# Nanobody design against a bacterial phosphopantetheine-binding protein

Target, a bacterial phosphopantetheine-binding protein: MQQNKELVRAFFGRFFETGNLTDDLDIFKAGFVNSLFAMQLIGWIEKNFSTTVSDEDLNLANFNSVNAIANFIERKGV

Starting nanobody, numbered sequentially along its chain: QVQLVESGGGLVQSGDSLRLSCTASGRISSIYFMGWYRQAPGKRRELVADINSGDNIYYADSVKGRFTISRDNTKDTVYLQMNSLKPEDTAVYYCNAIFYEKFKPYWGKGTQVTVSS

Folding the sequences together gives this model.
């Protein structure tokens, strides 16, 4: 869980400043990211964690914060 | 099911303007992003502009100050006003949408924009 949050924060850091980013902040609603980031995020998750993001998984709520993504990865990892 | 229909492309001269429009139909859920990508021959598809449901807008550096994206939420329609067109803007322009529940890209068939010198 904590390791996954660190990986997620590192990925976000490629695209925007994360120094003031809380784990619960909705990065899409905050306007930090564009549609290209959204596509790259899904691809990065699949590759970095060797998992498949299914059509049922493709809901914004699974991907809109550090906590959301880390929890999603944890659910798939088991 | 989801269809994105672009219009407004064409052949124009350098310095001219065009207005593209794209309407989504058969949507799955609320639309989160709508926007425009383009692909020139031999090049990769690139993001030109998008707008999210909170009215946050992105423009590629190459089009800032010349292109304006806007939307009409009552029609699920996005527009791209393209001013001061250059030959470098020549490409197929693709409408893109990303929905809340199917959080993946959907694409239109594209509309050709050709800018002659």
């Amino acid at each position: 869980m904590q390791q996954n949050k660190e990986l997620v924060r590192a990925f976000f850091g490629r695209f925007f400043e994360t120094g003031n980013l809380t784990d619960d902040l909705d990065i899409f609603k905050a306007g930090f990211v564009n549609s290209l980031f959204a596509m790259q995020l899904i691809g990065w998750i699949e590759k970095n964690f060797s998992t498949t993001v299914s059509d049922e998984d493709l809901n914004l709520a699974n991907f809109n914060s550090v906590n959301a993504i880390a929890n999603f990865i944890e659910r798939k990892g088991v | 099911q989801v269809q994105l229909v672009e219009s407004g492309g064409g052949l124009v001269q350098s310095g001219d303007s065009l207005r593209l429009s794209c309407t989504a139909s058969g949507r799955i859920s609320s639309i989160y992003f709508m926007g425009w990508y383009r692909q020139a021959p031999g090049k990769r598809r690139e993001l030109v502009a998008d707008i999210n449901s909170g009215d946050n807008i992105y423009y590629a550096d190459s089009v800032k100050g010349r292109f304006t994206i806007s939307r009409d939420n009552t029609k699920d329609t996005v527009y791209l006003q393209m001013n001061s067109l250059k030959p470098e803007d020549t490409a197929v322009y693709y409408c893109n949408a990303i929905f809340y529940e199917k959080f993946k890209p959907y694409w239109g068939k594209g509309t050709q924009v050709t800018v002659s010198s």

All structures here are computed models, so every effect on binding is a prediction rather than a measurement.

## 1. N52M/E101Y/K102I

N52M/E101Y/K102I is predicted to bind much worse than the starting nanobody, which remains the baseline. In CDR2, M52 rests against target F28, which N52 only grazes. In CDR3, Y101 is as loosely engaged as the glutamate it replaces, and I102 loses the backbone hydrogen bond from K102 to target L58. Binder Y32 also loses its hydrogen bonds to the backbone of target F28 and K29. These losses plausibly outweigh the new packing, but no single replacement can be blamed.

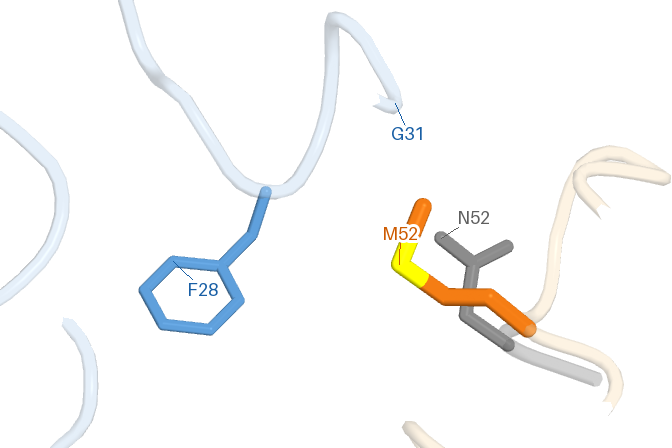
N52M near target F28 and G31, with the old side chain in gray, the new one in orange and target residues in blue. The close-ups each come from a single predicted structure, whose polar contacts are dashed; only those that persist from model to model count as bonds in the text.

## 2. N56H/I98W/K102R

With N56H/I98W/K102R, the nanobody is predicted to bind better, and all three replacements enter the baseline. In CDR2, H56 keeps the contact with target G31 and adds A30. In CDR3, W98 covers target A38 as well as the S35 and M39 that isoleucine reaches. R102 retains the backbone bond to target L58 while lying against target D55 and hydrogen bonding to its backbone.

A broad indole ring seems suited to this helical surface, and arginine to the acidic stretch around target D55, though the variant does not separate their contributions.

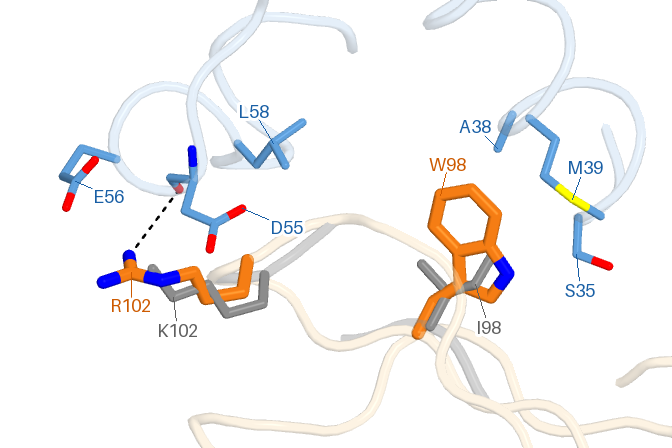
I98W and K102R with target S35, A38, M39, D55, E56 and L58.

## 3. E101L

E101L is predicted to bind better and is carried forward. The CDR3 glutamate only skims target L58 and N59, whereas leucine settles against N59. The gain may come from that closer fit, from removing a negative charge near the acidic target residues D55 and E56, or from both.

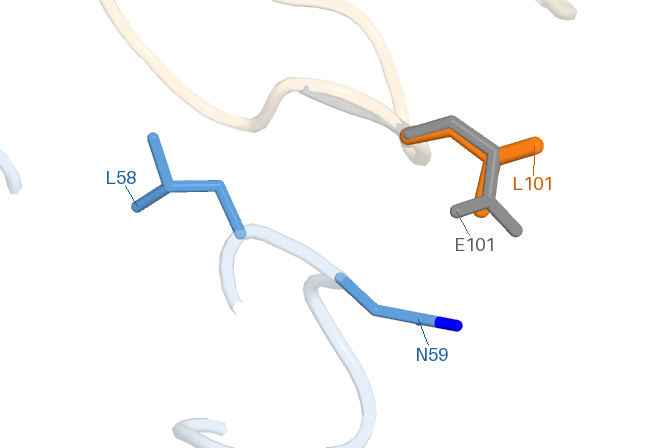
E101L beside target L58 and N59.

## 4. N52T

The N52T variant is predicted to bind worse and is set aside. Asparagine at this CDR2 position lightly brushes target F28 and G31, while threonine makes no lasting contact. In CDR3, L101 and R102 lose their packing against target N59 and D55, respectively. A marginal residue may therefore influence how the rest of the binder sits.

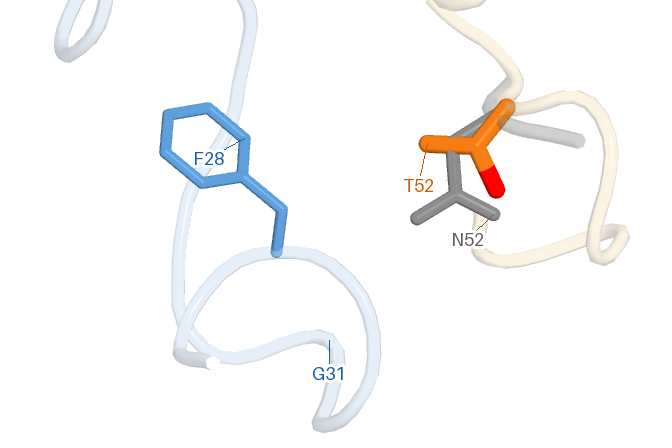
N52T near target F28 and G31.

## 5. N52T/Y58K/L101V

Combining N52T/Y58K/L101V gives much worse predicted binding, so the baseline stands. T52 only grazes target V33. In CDR2, K58 gives up most of the tyrosine's contact with target N34, and in CDR3 the shorter V101 draws back from target N59. Binder Y32 and Y100 also lose hydrogen bonds to the backbone of target F28 and L60, respectively. Although binder R102 gains bonds to the target backbone, the pattern suggests loosening across all three loops.

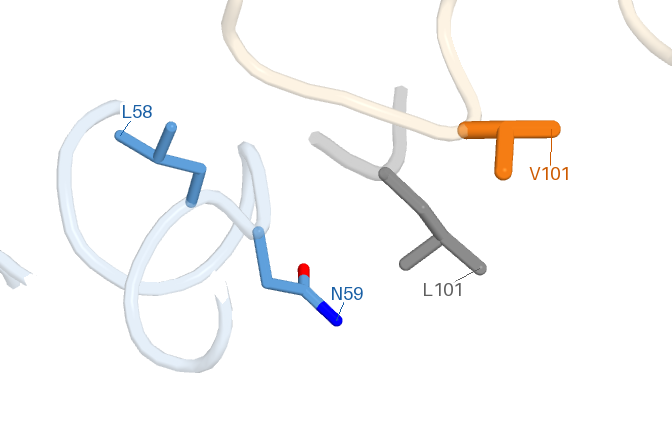
L101V beside target L58 and N59.

## 6. F103K

F103K is predicted to bind much worse and is not kept. In the baseline, this CDR3 phenylalanine nestles among target F28, A38, L58 and L60, with its backbone hydrogen bonded to L58. The variant cannot be placed reliably on the target, so its contacts are unknown. A likely cause is the cost of putting a charged amine into a hydrophobic pocket while removing the ring that fills it.

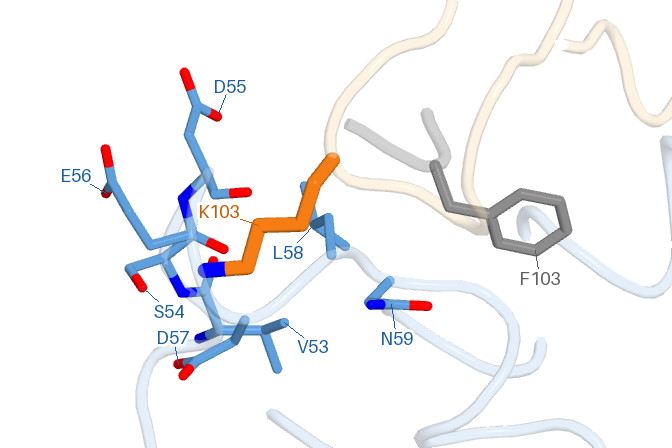
F103K, with the variant laid onto the baseline's pose, alongside target V53 through N59.

## 7. W98L

With W98L alone, predicted binding is much worse, and tryptophan stays. Leucine still meets target S35 and M39 but does not reach A38. Binder F33 shifts its packing from target F28 toward V33 and A38, and binder Y32 and Y100 lose their hydrogen bonds to the target backbone. Hydrophobicity alone appears insufficient here: neither leucine nor the original isoleucine spans the surface that tryptophan covers.

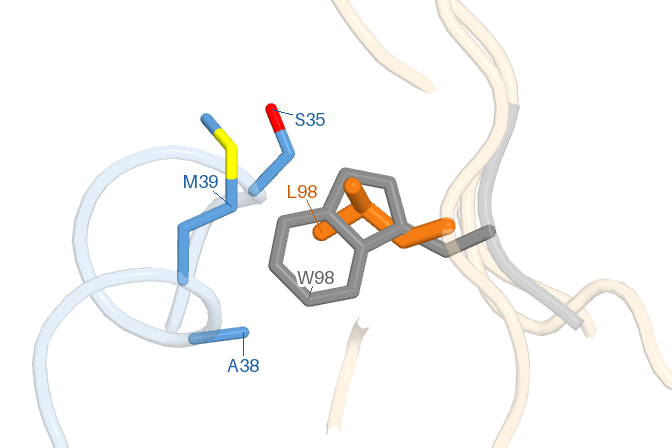
W98L, with the old binder laid onto the new pose, beside target S35, A38 and M39.

## 8. I28D/S29F/Y58K

The I28D/S29F/Y58K variant is predicted to bind much worse and is dropped. CDR1 positions 28 and 29 have no stable contact with the target before or after replacement. K58 stays against target N34 and adds a hydrogen bond to the backbone of target G31. In CDR3, F103 gains packing, but L101 slips from target N59, and R102 loses both its packing against target D55 and its backbone bond to L58. The contacts do not reveal which replacement causes this rearrangement.

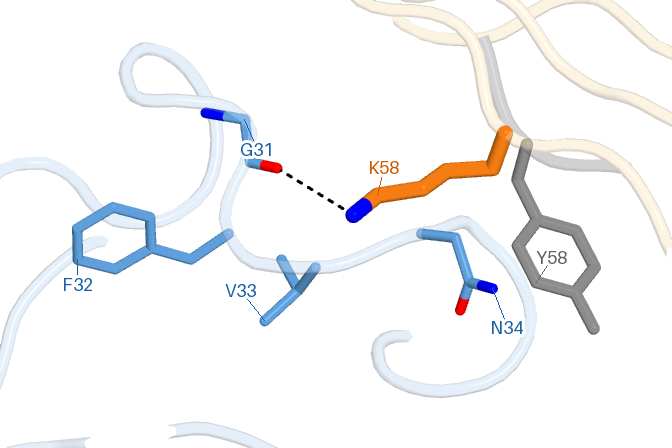
Y58K beside target G31, F32, V33 and N34.

## 9. Y100F

Y100F is predicted to bind worse, leaving tyrosine in the baseline. Either ring at this CDR3 position lies against target L60, and the backbone hydrogen bond to that residue persists. The only chemical difference is the missing hydroxyl, and the modeled contacts do not explain why it matters.

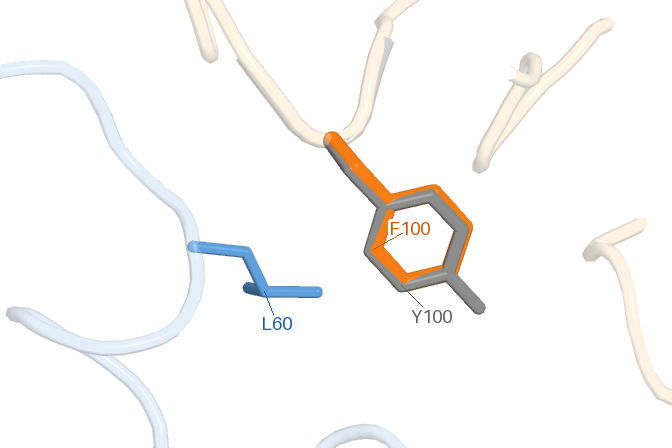
Y100F next to target L60.

## 10. Y32G/Y100L/P105L

For Y32G/Y100L/P105L, the prediction is much worse binding, and no replacement is retained. In the baseline, Y32 of CDR1 contacts target F28 and L60 and hydrogen bonds to the F28 backbone. In CDR3, Y100 engages target L60 and P105 rests on target M39. The variant yields no dependable binding orientation. Removing aromatic surface around target L60 could be responsible, as could the extra flexibility from adding glycine and losing proline.

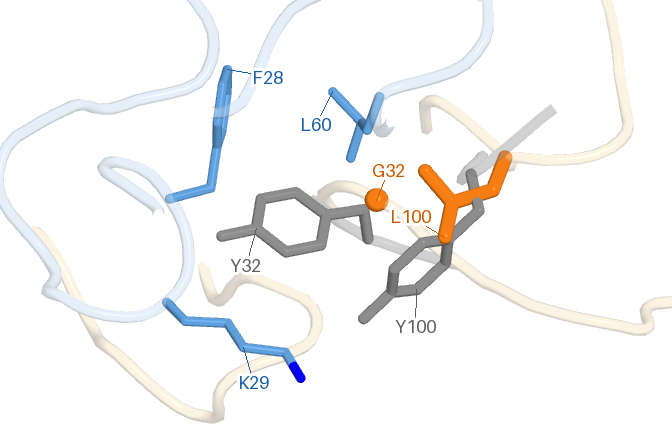
Y100L and Y32G with target F28, K29 and L60.

## 11. F33Q

A nanobody carrying F33Q is predicted to bind much worse, so F33 remains. This CDR1 ring spans target F28, N34 and S35, whereas glutamine keeps only S35. A new hydrogen bond from binder N52 to the backbone of target F28 does not make up the difference. The position appears to need a broad nonpolar face that a flexible amide cannot supply.

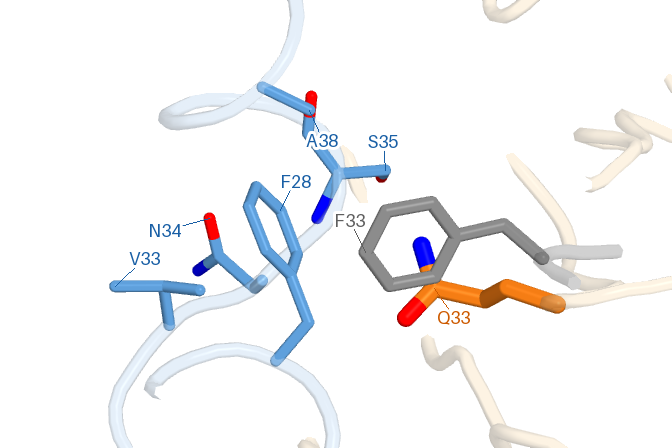
F33Q among target F28, V33, N34, S35 and A38.

## 12. I28D/N52T/Y58K

I28D/N52T/Y58K is predicted to bind worse, and the baseline is unchanged. D28 makes no sustained target contact, and T52 loses the asparagine's faint contacts with target F28 and G31. K58 again touches target N34 and hydrogen bonds to the G31 backbone. The outcome resembles that of N52T alone. It is milder than that of variant 8, which has S29F instead of N52T, hinting that S29F is costly even without a direct contact.

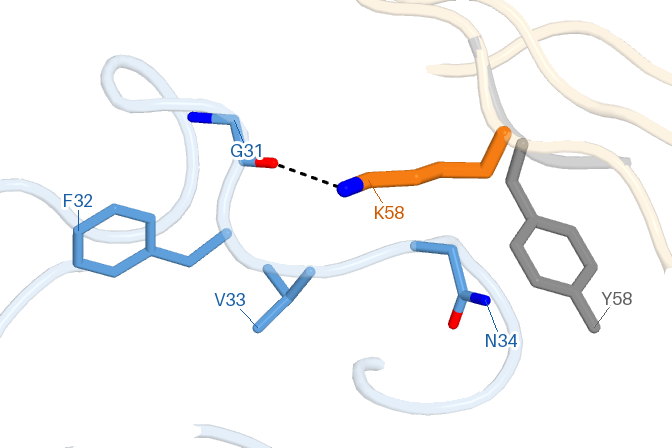
Y58K along the target stretch from G31 to N34.

## 13. Y58K/F99L/L101V

Predicted binding is worse for Y58K/F99L/L101V, which is not adopted. K58 bonds to the backbone of target G31, V101 largely loses contact with target N59, and CDR3 position 99 stays off the target with either side chain. Binder Y32 and N52 gain hydrogen bonds, but K104 loses its salt bridge to target D55 and P105 leaves target M39. Gains around CDR1 and CDR2 apparently fail to offset a looser CDR3.

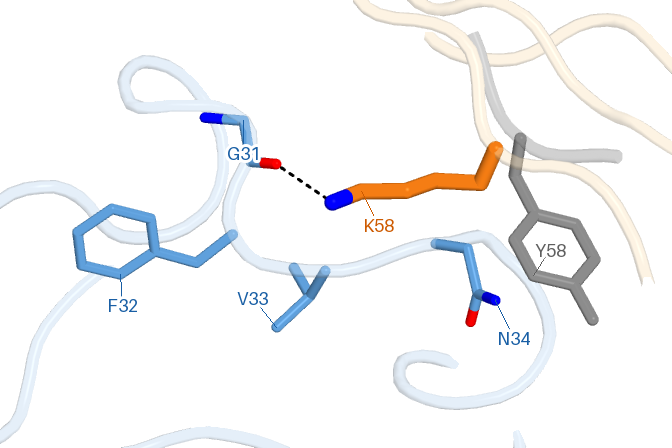
Y58K with target G31, F32, V33 and N34.

## 14. S29F/Y58K/L101V

The combination S29F/Y58K/L101V is predicted to bind much worse and is discarded. F29 finds no stable partner, and K58 only skims target N34 and L36. V101 trades the leucine's packing against target N59 for a backbone hydrogen bond with target L60. Binder L47 and H56 come away from target N34 and G31, respectively, and Y32 loses its bond to target F28. A weaker hold on this part of the target may account for the decline.

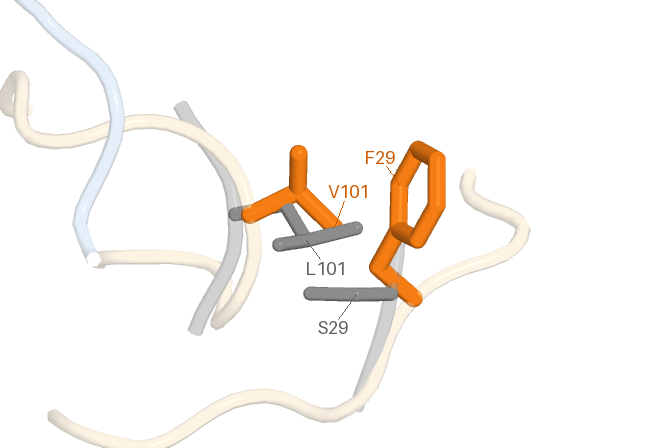
L101V and S29F, with the old binder laid onto the new pose and no target residue close enough to draw.

## 15. D50S/L101Q/F103L

D50S/L101Q/F103L is predicted to bind much worse than the baseline, which stays in place. No trustworthy arrangement of the complex emerges, so only the old contacts offer clues. D50 in CDR2 hydrogen bonds to both the side chain and backbone of target S35, which the shorter serine may not reach. Q101 puts a polar group where leucine meets target N59, and L103 offers less bulk to the phenylalanine's pocket. Any of these could contribute.

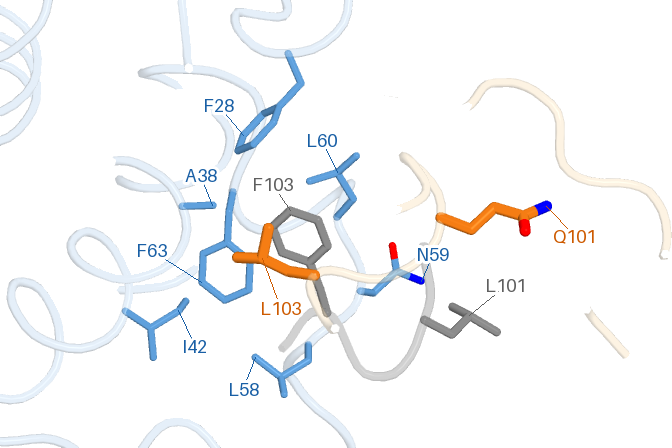
F103L and L101Q with target F28, A38, I42, L58, N59, L60 and F63.

## 16. F103W

With F103W, the nanobody is predicted to bind worse, and phenylalanine is retained. Tryptophan preserves the pocket contacts and backbone bond, and extends to target N59 and F63. However, binder W98 loses contact with target S35, L101 with target N59, and K104 loses its salt bridge to target D55. The larger ring seems to fit at its neighbors' expense.

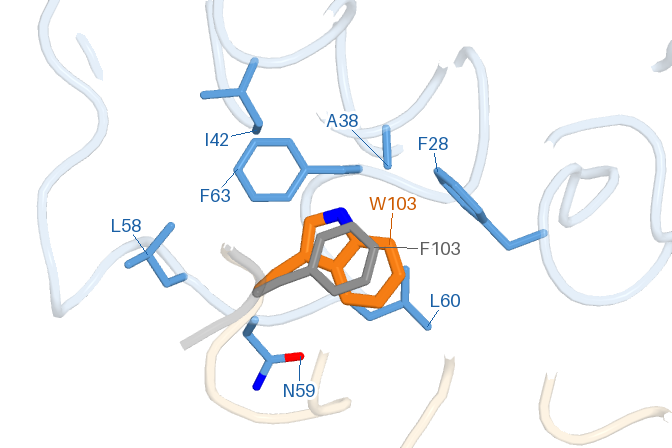
F103W among target F28, A38, I42, L58, N59, L60 and F63.

## 17. N96T/L101Y/F103W

The N96T/L101Y/F103W variant is predicted to bind worse and is not carried forward. At the base of CDR3, T96 loses the asparagine's slight contact with target S35. Y101 maintains packing against target N59, and W103 again reaches target N59 and F63. Binder R102 no longer lies against target D55, and the K104 salt bridge to it breaks. Both W103 variants lose that bridge, which suggests that the bulkier ring disturbs it.

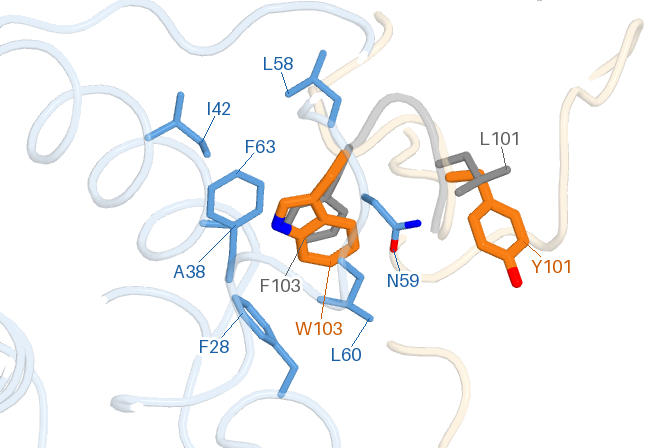
F103W and L101Y near target F28, A38, I42, L58, N59, L60 and F63.

## 18. F33L/Y58S/R102S

Much worse binding is predicted for F33L/Y58S/R102S, so the baseline holds. Each replacement shrinks an engaged side chain: F33 covers target F28, N34 and S35, Y58 meets target N34, and R102 lies against target D55 and forms a salt bridge with E56. The variant's placement is too uncertain to assign contacts. Losing aromatic surface and a complementary charge together is a plausible explanation.

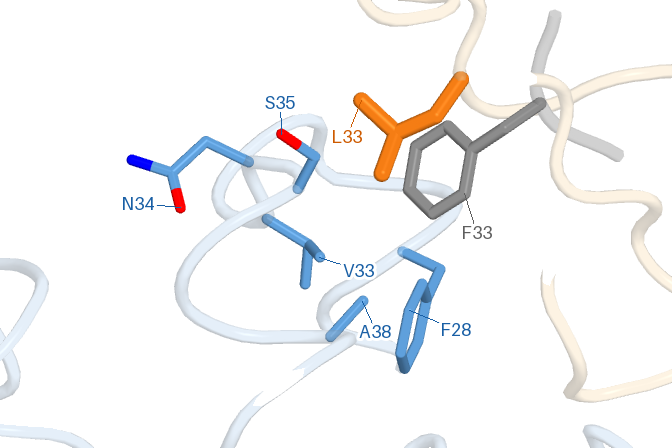
F33L beside target F28, V33, N34, S35 and A38.

## Best design and what the target favors

The best design carries N56H/I98W/E101L/K102R, from variants 2 and 3. It is predicted to bind better than the starting nanobody, and its interface is modeled with moderate confidence.

Final sequence: QVQLVESGGGLVQSGDSLRLSCTASGRISSIYFMGWYRQAPGKRRELVADINSGDHIYYADSVKGRFTISRDNTKDTVYLQMNSLKPEDTAVYYCNAWFYLRFKPYWGKGTQVTVSS

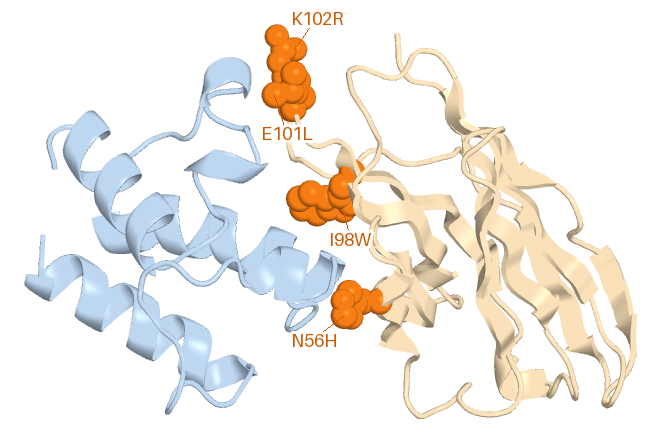
The whole final complex, with the target in pale blue, the binder in pale orange and the side chains that differ from the start as orange spheres.

The predictions favor a binder with well-sized aromatic side chains over the surface formed by target F28, A38, M39, L58 and L60. Single replacements give the clearest support to tryptophan at binder position 98 and phenylalanine at 33 and 103. They also favor tyrosine over phenylalanine at 100, leucine over glutamate at 101, and asparagine over threonine at 52.

Polar contacts surround this core in the model. The CDR3 backbone pairs with target L58 and L60, binder Y32 bonds to the backbone of target F28, and binder Y37 and D50 bond to target S35. The positive R102 and K104 of the binder complement target E56 and D55. Binder H56 adds packing against target G31, L47 and Y58 against target N34, and P105 and W107 against target M39. These side chains look worth preserving, though none is tested by a single replacement.

The predictions disfavor charge or extra bulk at binder position 103, a smaller aliphatic residue at 98, and a polar amide at 33. Y58K, L101V and S29F appear only in combinations, all predicted to bind worse. Overall, the models favor keeping the aromatic packing, backbone hydrogen bonds and salt bridges intact over adding a local contact that disrupts them.